# Fitting a minibinder to ribosomal protein bS6

The target is bS6, a protein of the bacterial small ribosomal subunit.

Target sequence: MNRKYDVVSILRPSLDESAIDVIHKEISEVIKSNDGEITEQGVWQKRKFAYQVEGLKEGIYTITTFEGPSNIPSEIDRVLKISDDVIRHKVLKVES

The starting design is a 92-residue minibinder.

Starting sequence: MSELKKLIEELKELAEYIVNHPKEASEEDFERFEELGERIKELSGYRLQAPWKDEDGNPVLSPFLEDAEEPDEEIEDELWRVIVIYIRKQNQ

Here is the predicted structure of the unmutated complex.
């Protein structure tokens, strides 16, 4: 059963474009290898937090939107949880 | 609907308003966002950082969701959808 999802990630602010591309590729490879299709992928921008959290004052926000089988969200969670460069992430079902 | 879910729905509506009417959003709107965030923190343990205005008076929308001591996936998802509202607007 195919559903639409958003992957929202907040990345360490020190990452350069190539490091961000590696993270985006990891996400896209999980999606594609599990019969998913990406409809949008991009970087919102580096943003300052309202106040410092866990020693961090800013982060790079990214979003990947995809459609695919419902097992994909847990696979993405598994990959992103172990990344030292991902401060926070969330896979959300897009509600219509 | 529980009090918590009603507060989160109000927060989403306020977020939608702020992103779609950035120059019309008032100090009262930002204060209400902060009040909702504090009440949601009391009830759920999750804290969503409120938006602020830059030196030109434009909203800066970069909410961060702080982890709760006792996770609740449904509540967490709803609060992350507020973050998506901001991200989607900026990407258009």
């Amino acid at each position: 059963m195919n559903r639409k999802y958003d992957v929202v990630s907040i990345l360490r602010p020190s990452l350069d474009e190539s490091a961000i591309d590696v993270i985006h590729k990891e996400i896209s490879e999980v999606i594609k290898s599990n019969d998913g299709e990406i409809t949008e992928q991009g970087v919102w921008q580096k943003r300052k937090f309202a106040y410092q959290v866990e020693g961090l004052k800013e982060g790079i926000y990214t979003i990947t939107t995809f459609e695919g089988p419902s097992n994909i969200p847990s696979e993405i969670d598994r990959v992103l949880k172990i990344s030292d460069d991902v401060i926070r992430h969330k896979v959300l079902k897009v509600e219509s | 609907m529980s009090e918590l879910k009603k507060l989160i729905e109000e927060l989403k509506e306020l977020a939608e308003y702020i992103v779609n009417h950035p120059k019309e959003a008032s100090e009262e709107d930002f204060e209400r966002f902060e009040e909702l965030g504090e009440r949601i923190k009391e009830l759920s343990g999750y804290r969503l950082q409120a938006p602020w205005k830059d030196e030109d008076g434009n909203p800066v929308l970069s909410p961060f969701l702080e982890d709760a001591e006792e996770p609740d996936e449904e509540i967490e998802d709803e609060l992350w959808r507020v973050i998506v509202i901001y991200i989607r607007k900026q990407n258009q």

Nothing here is measured: all structures and binding outcomes are computed predictions.

The binder lays helix 3 across the target's sheet, with W80 and I87 facing the strands and R88 reaching toward the target's D6 and E40. Binder F64 sits on a loop beside them, while binder Q49 and W52 meet the target around A50. Each variant is made from the best design so far and compared with it.

## Helix 3 and the target's sheet

Owing to Q49→E + W80→F + R88→N, the complex is predicted to weaken. Binder loop residue 49 loses its hydrogen bonds to the backbone of target A50 and Y51. The smaller ring at 80 no longer reaches target I10 or H89, and binder N88 gives up the salt bridges to target D6 and E40. Any of these could contribute.

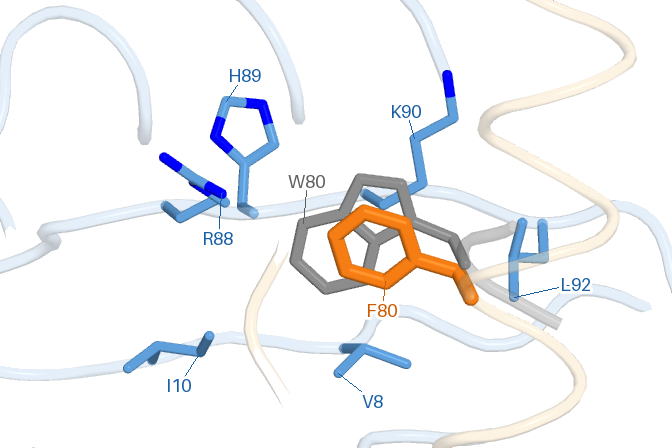
W80→F beside target V8, I10 and R88 to L92, with the old side chain gray, the new one orange and target residues blue. Throughout, dashed lines are the polar contacts of just the one model drawn; the text follows the consensus of the predictions, so the two can differ.

On the matter of W80→I + Y86→W, predicted binding suffers. Binder W80 covers target V8, I10, R88, H89, K90 and L92, whereas isoleucine reaches only K90 and L92. Binder position 86 makes no steady contact either way, so the lost ring surface is the likelier cause.

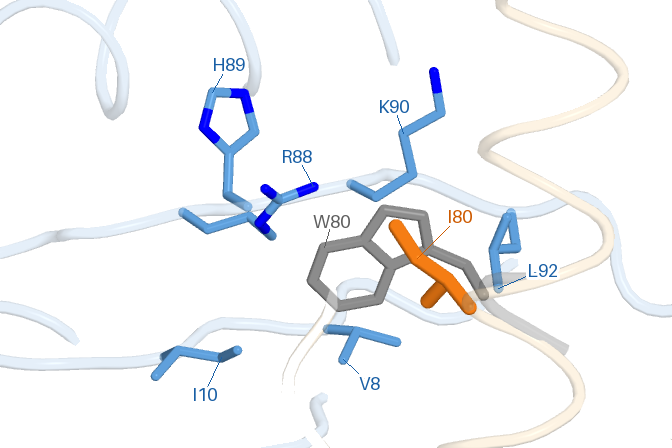
W80→I with target V8, I10, K90 and L92.

With P63→K + D77→W + R88→M installed, the design is expected to prove a far inferior binder, and it has no reliable placement on the target. The swaps remove charges that pair with target K90, D6 and E40 and put a lysine in the loop beside target Y61. Their effects cannot be separated.

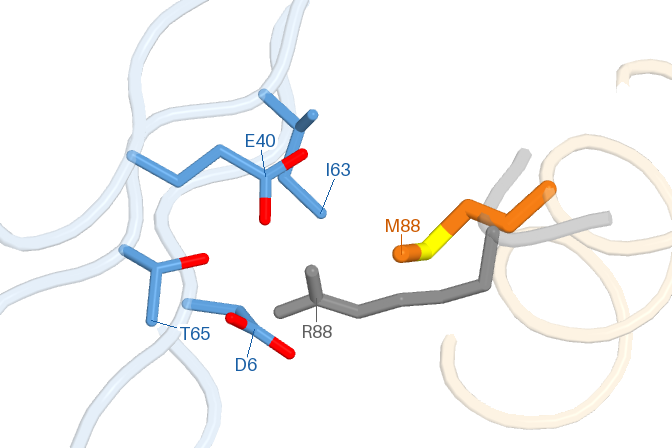
R88→M, laid onto the earlier design's pose, with target D6, E40, I63 and T65.

## The edges of the interface

Carrying E76→D + Q90→E, the binder is about unchanged in predicted binding. On helix 3, the shorter D76 keeps the salt bridge to target K90 but stops packing against it. Binder E90 turns a hydrogen bond with target R47 into a salt bridge, with no net gain for the pair.

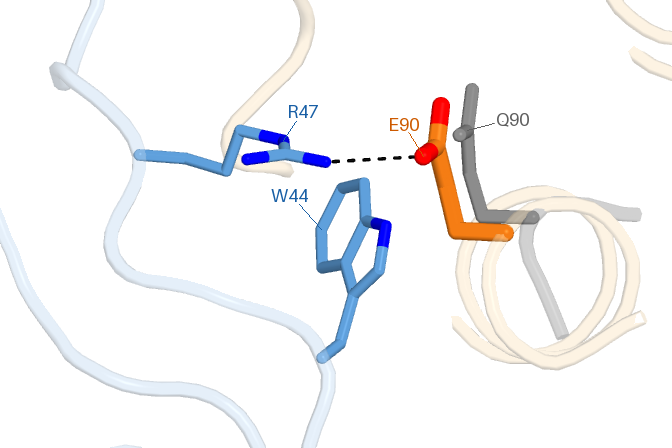
Q90→E with target W44 and R47.

The binder is altered by H21→N. Its modelled grip stays about as it was. This loop position has no steady contact with the target before or after. Binder Q90 loses its hydrogen bond to target R47, which suggests that bond matters little.

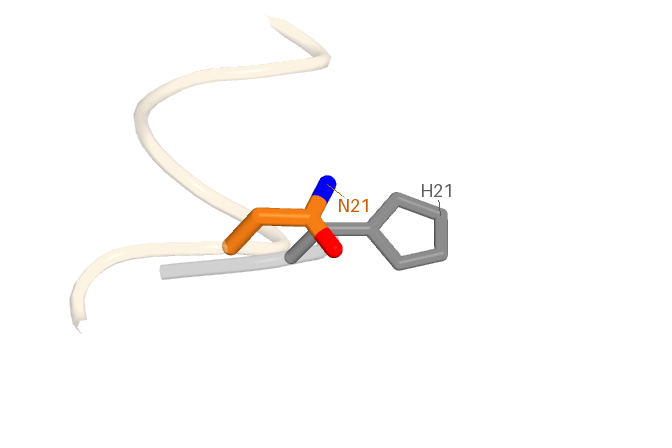
H21→N, with no target residue close enough to be drawn.

Annotation for P63→M: predicted to be roughly affinity-neutral. This binder loop residue hydrogen-bonds to target Y61 through its backbone, which methionine does just as proline does.

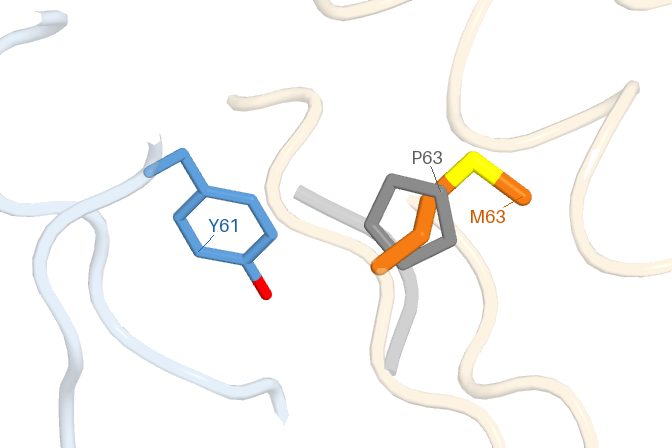
P63→M with target Y61.

Owing to E76→Q + R81→M + N91→E, the predicted complex changes little in strength. Binder Q76 holds target K90 by a hydrogen bond in place of a salt bridge. Binder M81 loses the links to target K93 and E95 and only grazes L92, while binder E91 gains packing on target W44. The losses may be minor, or the gain may offset them.

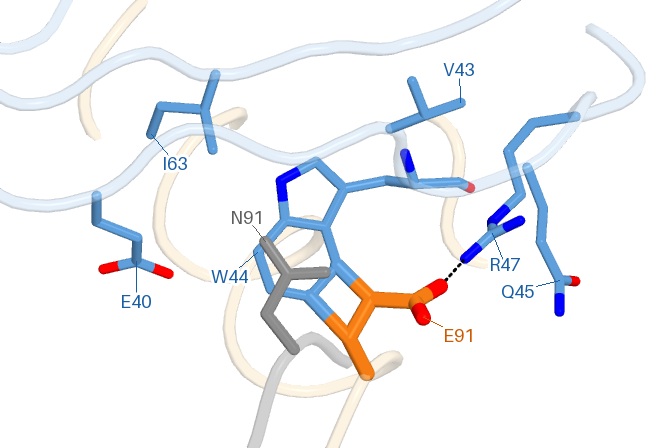
N91→E with target V43, W44 and Q45.

## The binder's loops and helix 3

On the matter of A50→G + F64→K + R88→Q, computed binding suffers. Binder F64 rests among target I10, F49, V53, I87 and R88, a largely nonpolar patch where lysine finds no steady contact. Binder Q88 trades its salt bridges for packing on target W44, and G50 loses a faint contact. The pose shifts, plausibly because several supports go together.

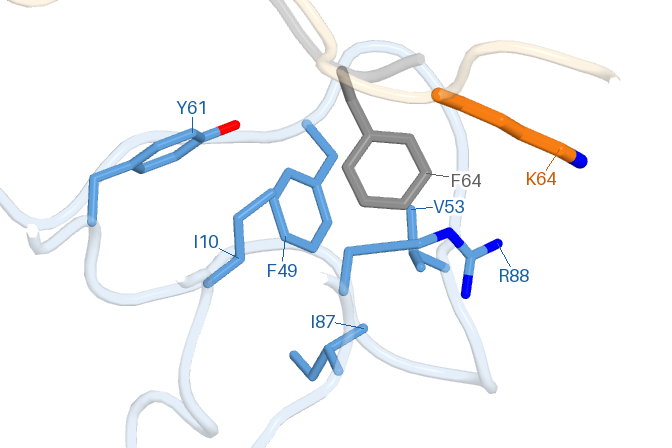
F64→K with target I10, F49, V53, I87 and R88.

With W80→K + R88→E installed, the design is predicted to be a far inferior binder, with no dependable pose. Lysine brings a positive charge near target R88 and K90, and glutamate brings a negative one near target D6 and E40. Repulsion at either site is a reasonable inference, as is the missing ring.

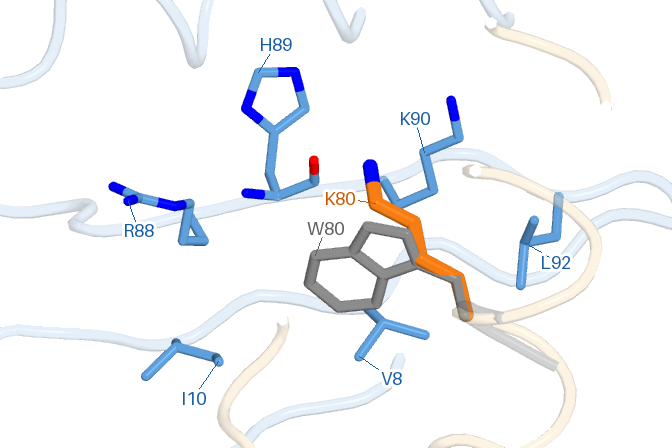
W80→K, laid onto the earlier design's pose, with target V8, I10, R88 and K90.

Carrying Q49→R + Q90→L, the binder is improved in predicted binding. Binder R49 abandons the hydrogen bonds and packing at target A50 and Y51. Near the end of helix 3, L90 exchanges the hydrogen bond to target R47 for packing on W44. That nonpolar contact may outweigh the loss, though neither swap is tested alone. This becomes the best design so far, and both swaps carry forward.

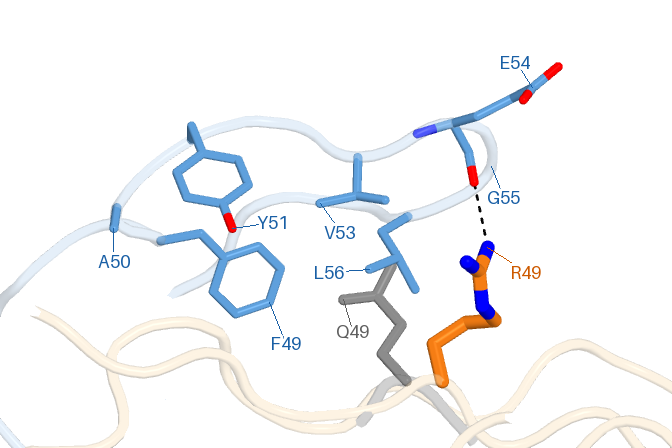
Q49→R with target F49, A50, Y51 and V53.

The binder is altered by I87→V. Its predicted grip is essentially kept. Though one carbon smaller, valine still packs on target W44, Y61 and I63, so either branched side chain seems to suit this spot. The swap is not retained.

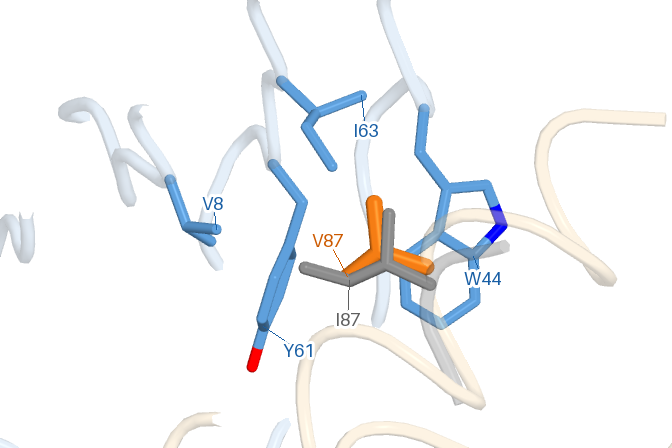
I87→V with target V8, W44, Y61 and I63.

Annotation for P63→S: predicted to reduce affinity. Serine keeps the backbone hydrogen bond to target Y61 and adds packing on F49 and Y61, while binder S62 slips off target Y61 and binder W80 off target H89. These mixed changes do not clearly explain the result.

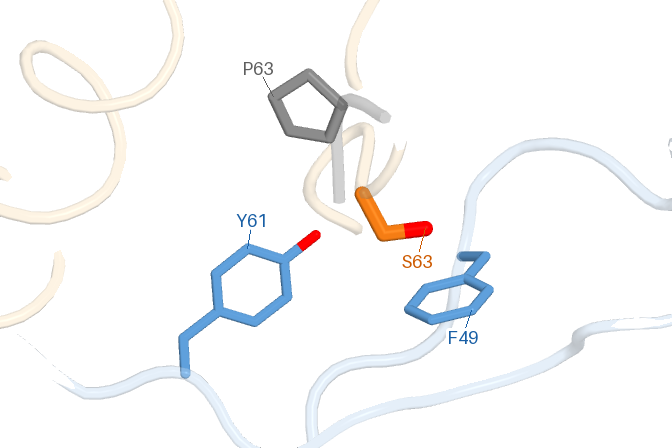
P63→S with target F49 and Y61.

Owing to R49→G + E76→D + R88→L, the complex is predicted to weaken greatly, and no trustworthy pose emerges. Binder R49 has no steady contact to lose, and D76 is tolerated in an earlier variant. Suspicion falls on binder L88, which cannot pair with target D6 and E40, although glycine could also loosen the loop.

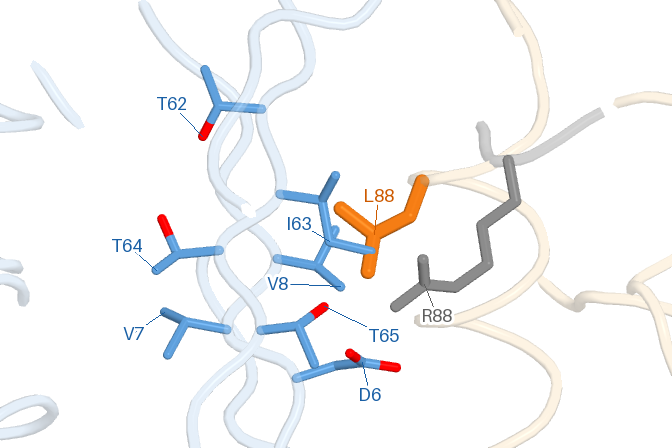
R88→L, laid onto the earlier design's pose, with target D6, I63 and T65.

On the matter of F64→E + E76→Y + E78→H, predicted binding suffers badly, leaving the binder's placement uncertain. A charge replaces the ring that packs on target I10 and R88, and binder Y76 cannot form the salt bridge to target K90. Removing binder E78 from beside the like-charged target E95 does not rescue the combination.

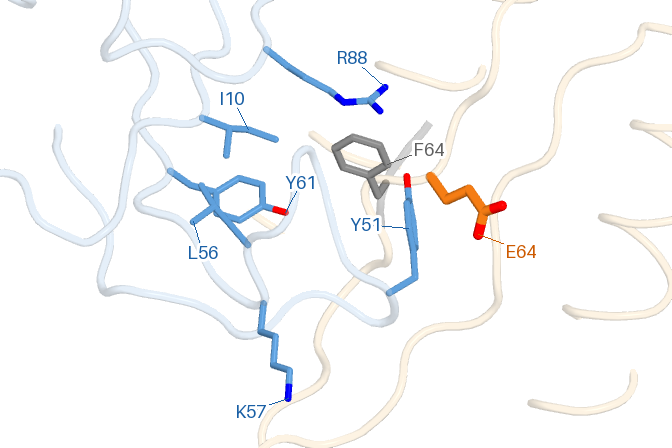
F64→E with target I10, Y51, Y61 and R88.

With R81→W installed, the design is modelled as an inferior binder. Tryptophan packs on target L92 and V94 but loses the hydrogen bond to the K93 backbone and the salt bridge to E95. The earlier variant with M81 loses those too without a net cost, so the bulky ring may be part of the trouble.

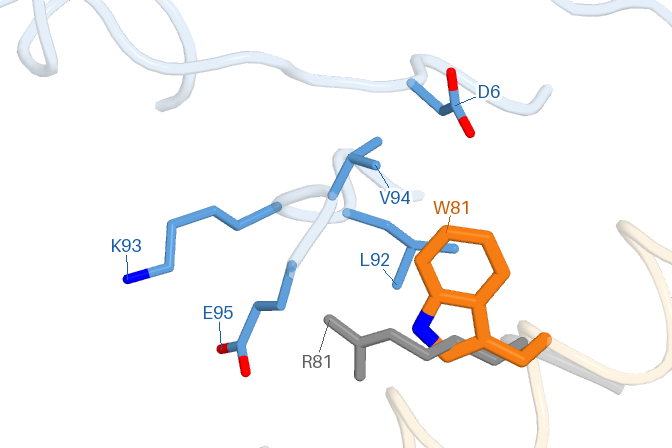
R81→W with target L92, K93, V94 and E95.

## Around target F49, A50 and Y51

Carrying R49→Q + P63→S + Y86→F, the binder is improved in computed binding. Binder Q49 regains its packing and hydrogen bonds at target A50 and Y51, and binder W52 gains packing on target K48, F49 and A50. Binder S63 keeps the backbone bond to target Y61, while F86 has no steady contact. Since P63→S alone is unfavorable, the restored loop contacts are a plausible but unproven cause. All three swaps enter the best design so far.

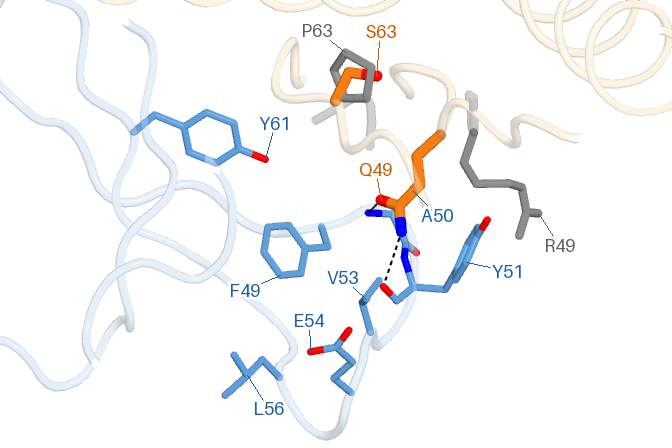
R49→Q and P63→S with target F49, A50, Y51 and Y61.

The binder is altered by R47→S + F64→L. Its predicted grip is greatly loosened. Binder L64 keeps target I10, V53 and R88 and adds a backbone hydrogen bond to Y51, but no longer reaches target F49 or I87. Binder S47 loses a glancing contact with target Y51, and binder Q49 and E66 lose their hydrogen bonds to that loop. Leucine may fill the patch too poorly, though S47 could share the blame.

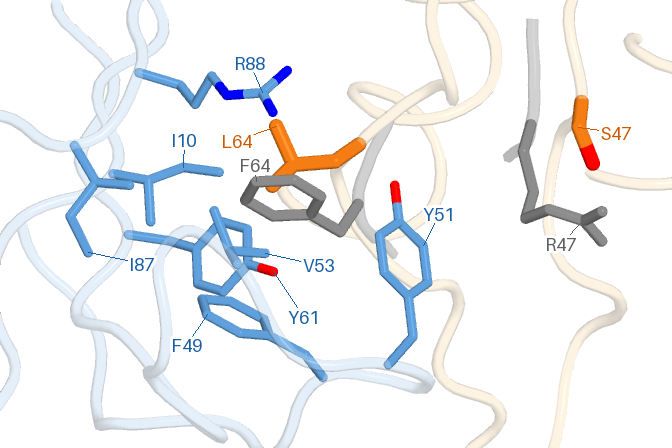
F64→L and R47→S with target I10, F49, Y51, V53 and I87.

Annotation for W52→F: predicted to enhance affinity. On the binder's first strand, phenylalanine packs against target K48, F49 and A50, just as tryptophan does. The contacts do not explain the gain, though the smaller ring may fit more comfortably. The swap is carried forward.

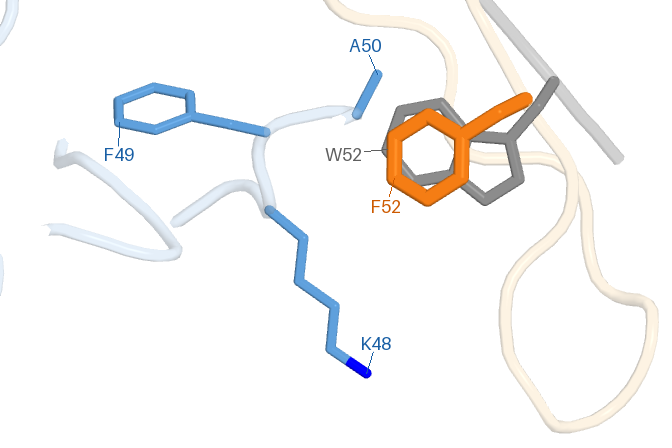
W52→F with target K48, F49 and A50.

Owing to F52→M, the complex is predicted to weaken greatly. Methionine holds no steady contact with target K48, F49 or A50, and binder Q49 and E66 lose contacts with target Y51. Both rings tried here engage this stretch, which suggests it needs a flat, rigid partner.

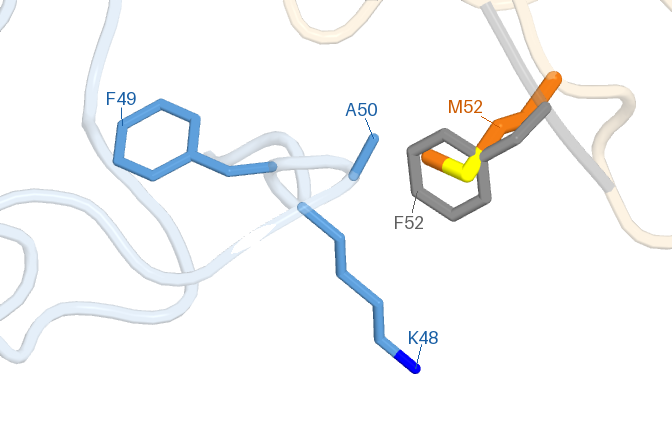
F52→M with target K48, F49 and A50.

## What bS6 wants from a binder

The best design overall differs from the start by W52→F + P63→S + Y86→F + Q90→L. It is predicted to bind far better, with a confidently modelled interface.

Final sequence: MSELKKLIEELKELAEYIVNHPKEASEEDFERFEELGERIKELSGYRLQAPFKDEDGNPVLSSFLEDAEEPDEEIEDELWRVIVIFIRKLNQ

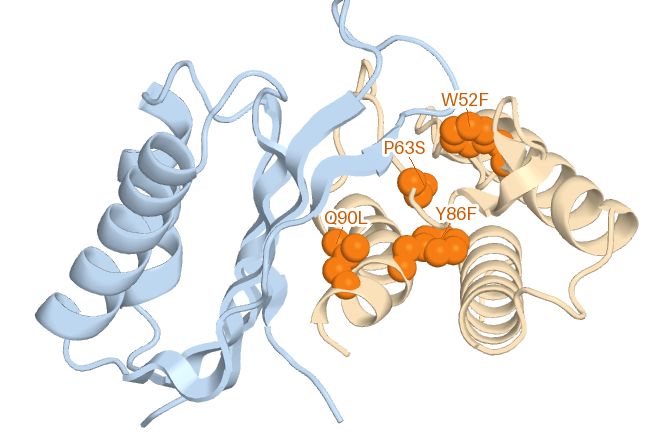
The final complex, with the target pale blue, the binder pale orange and the side chains that differ from the start as orange spheres.

The predictions favor aromatic side chains at three binder positions: phenylalanine at 52 against target K48 to A50, phenylalanine at 64 in the patch around target I10 and V53, and tryptophan at 80 across the sheet. Only position 52 is tested by single swaps, but every variant replacing F64 or W80 fares worse.

Around these, the predictions favor glutamine at binder 49 to hydrogen-bond with the backbone of target A50 and Y51, and isoleucine or valine at binder 87 against target Y61 and I63. Leucine at binder 90 arrives in a favorable pair and ends up packing on target Q45. Acidic binder residues 76 and 77 complement target K90, and binder R81 pairs with target E95. Binder 63 bonds through its backbone, and the effect of serine there may depend on its companion swaps.

The predictions argue against charges or non-aromatic side chains at the three ring positions, and against tryptophan at binder 81. Binder R88 is also best left alone: every variant replacing it fares worse, although it is never swapped by itself and its salt bridges are not among the final design's steady contacts.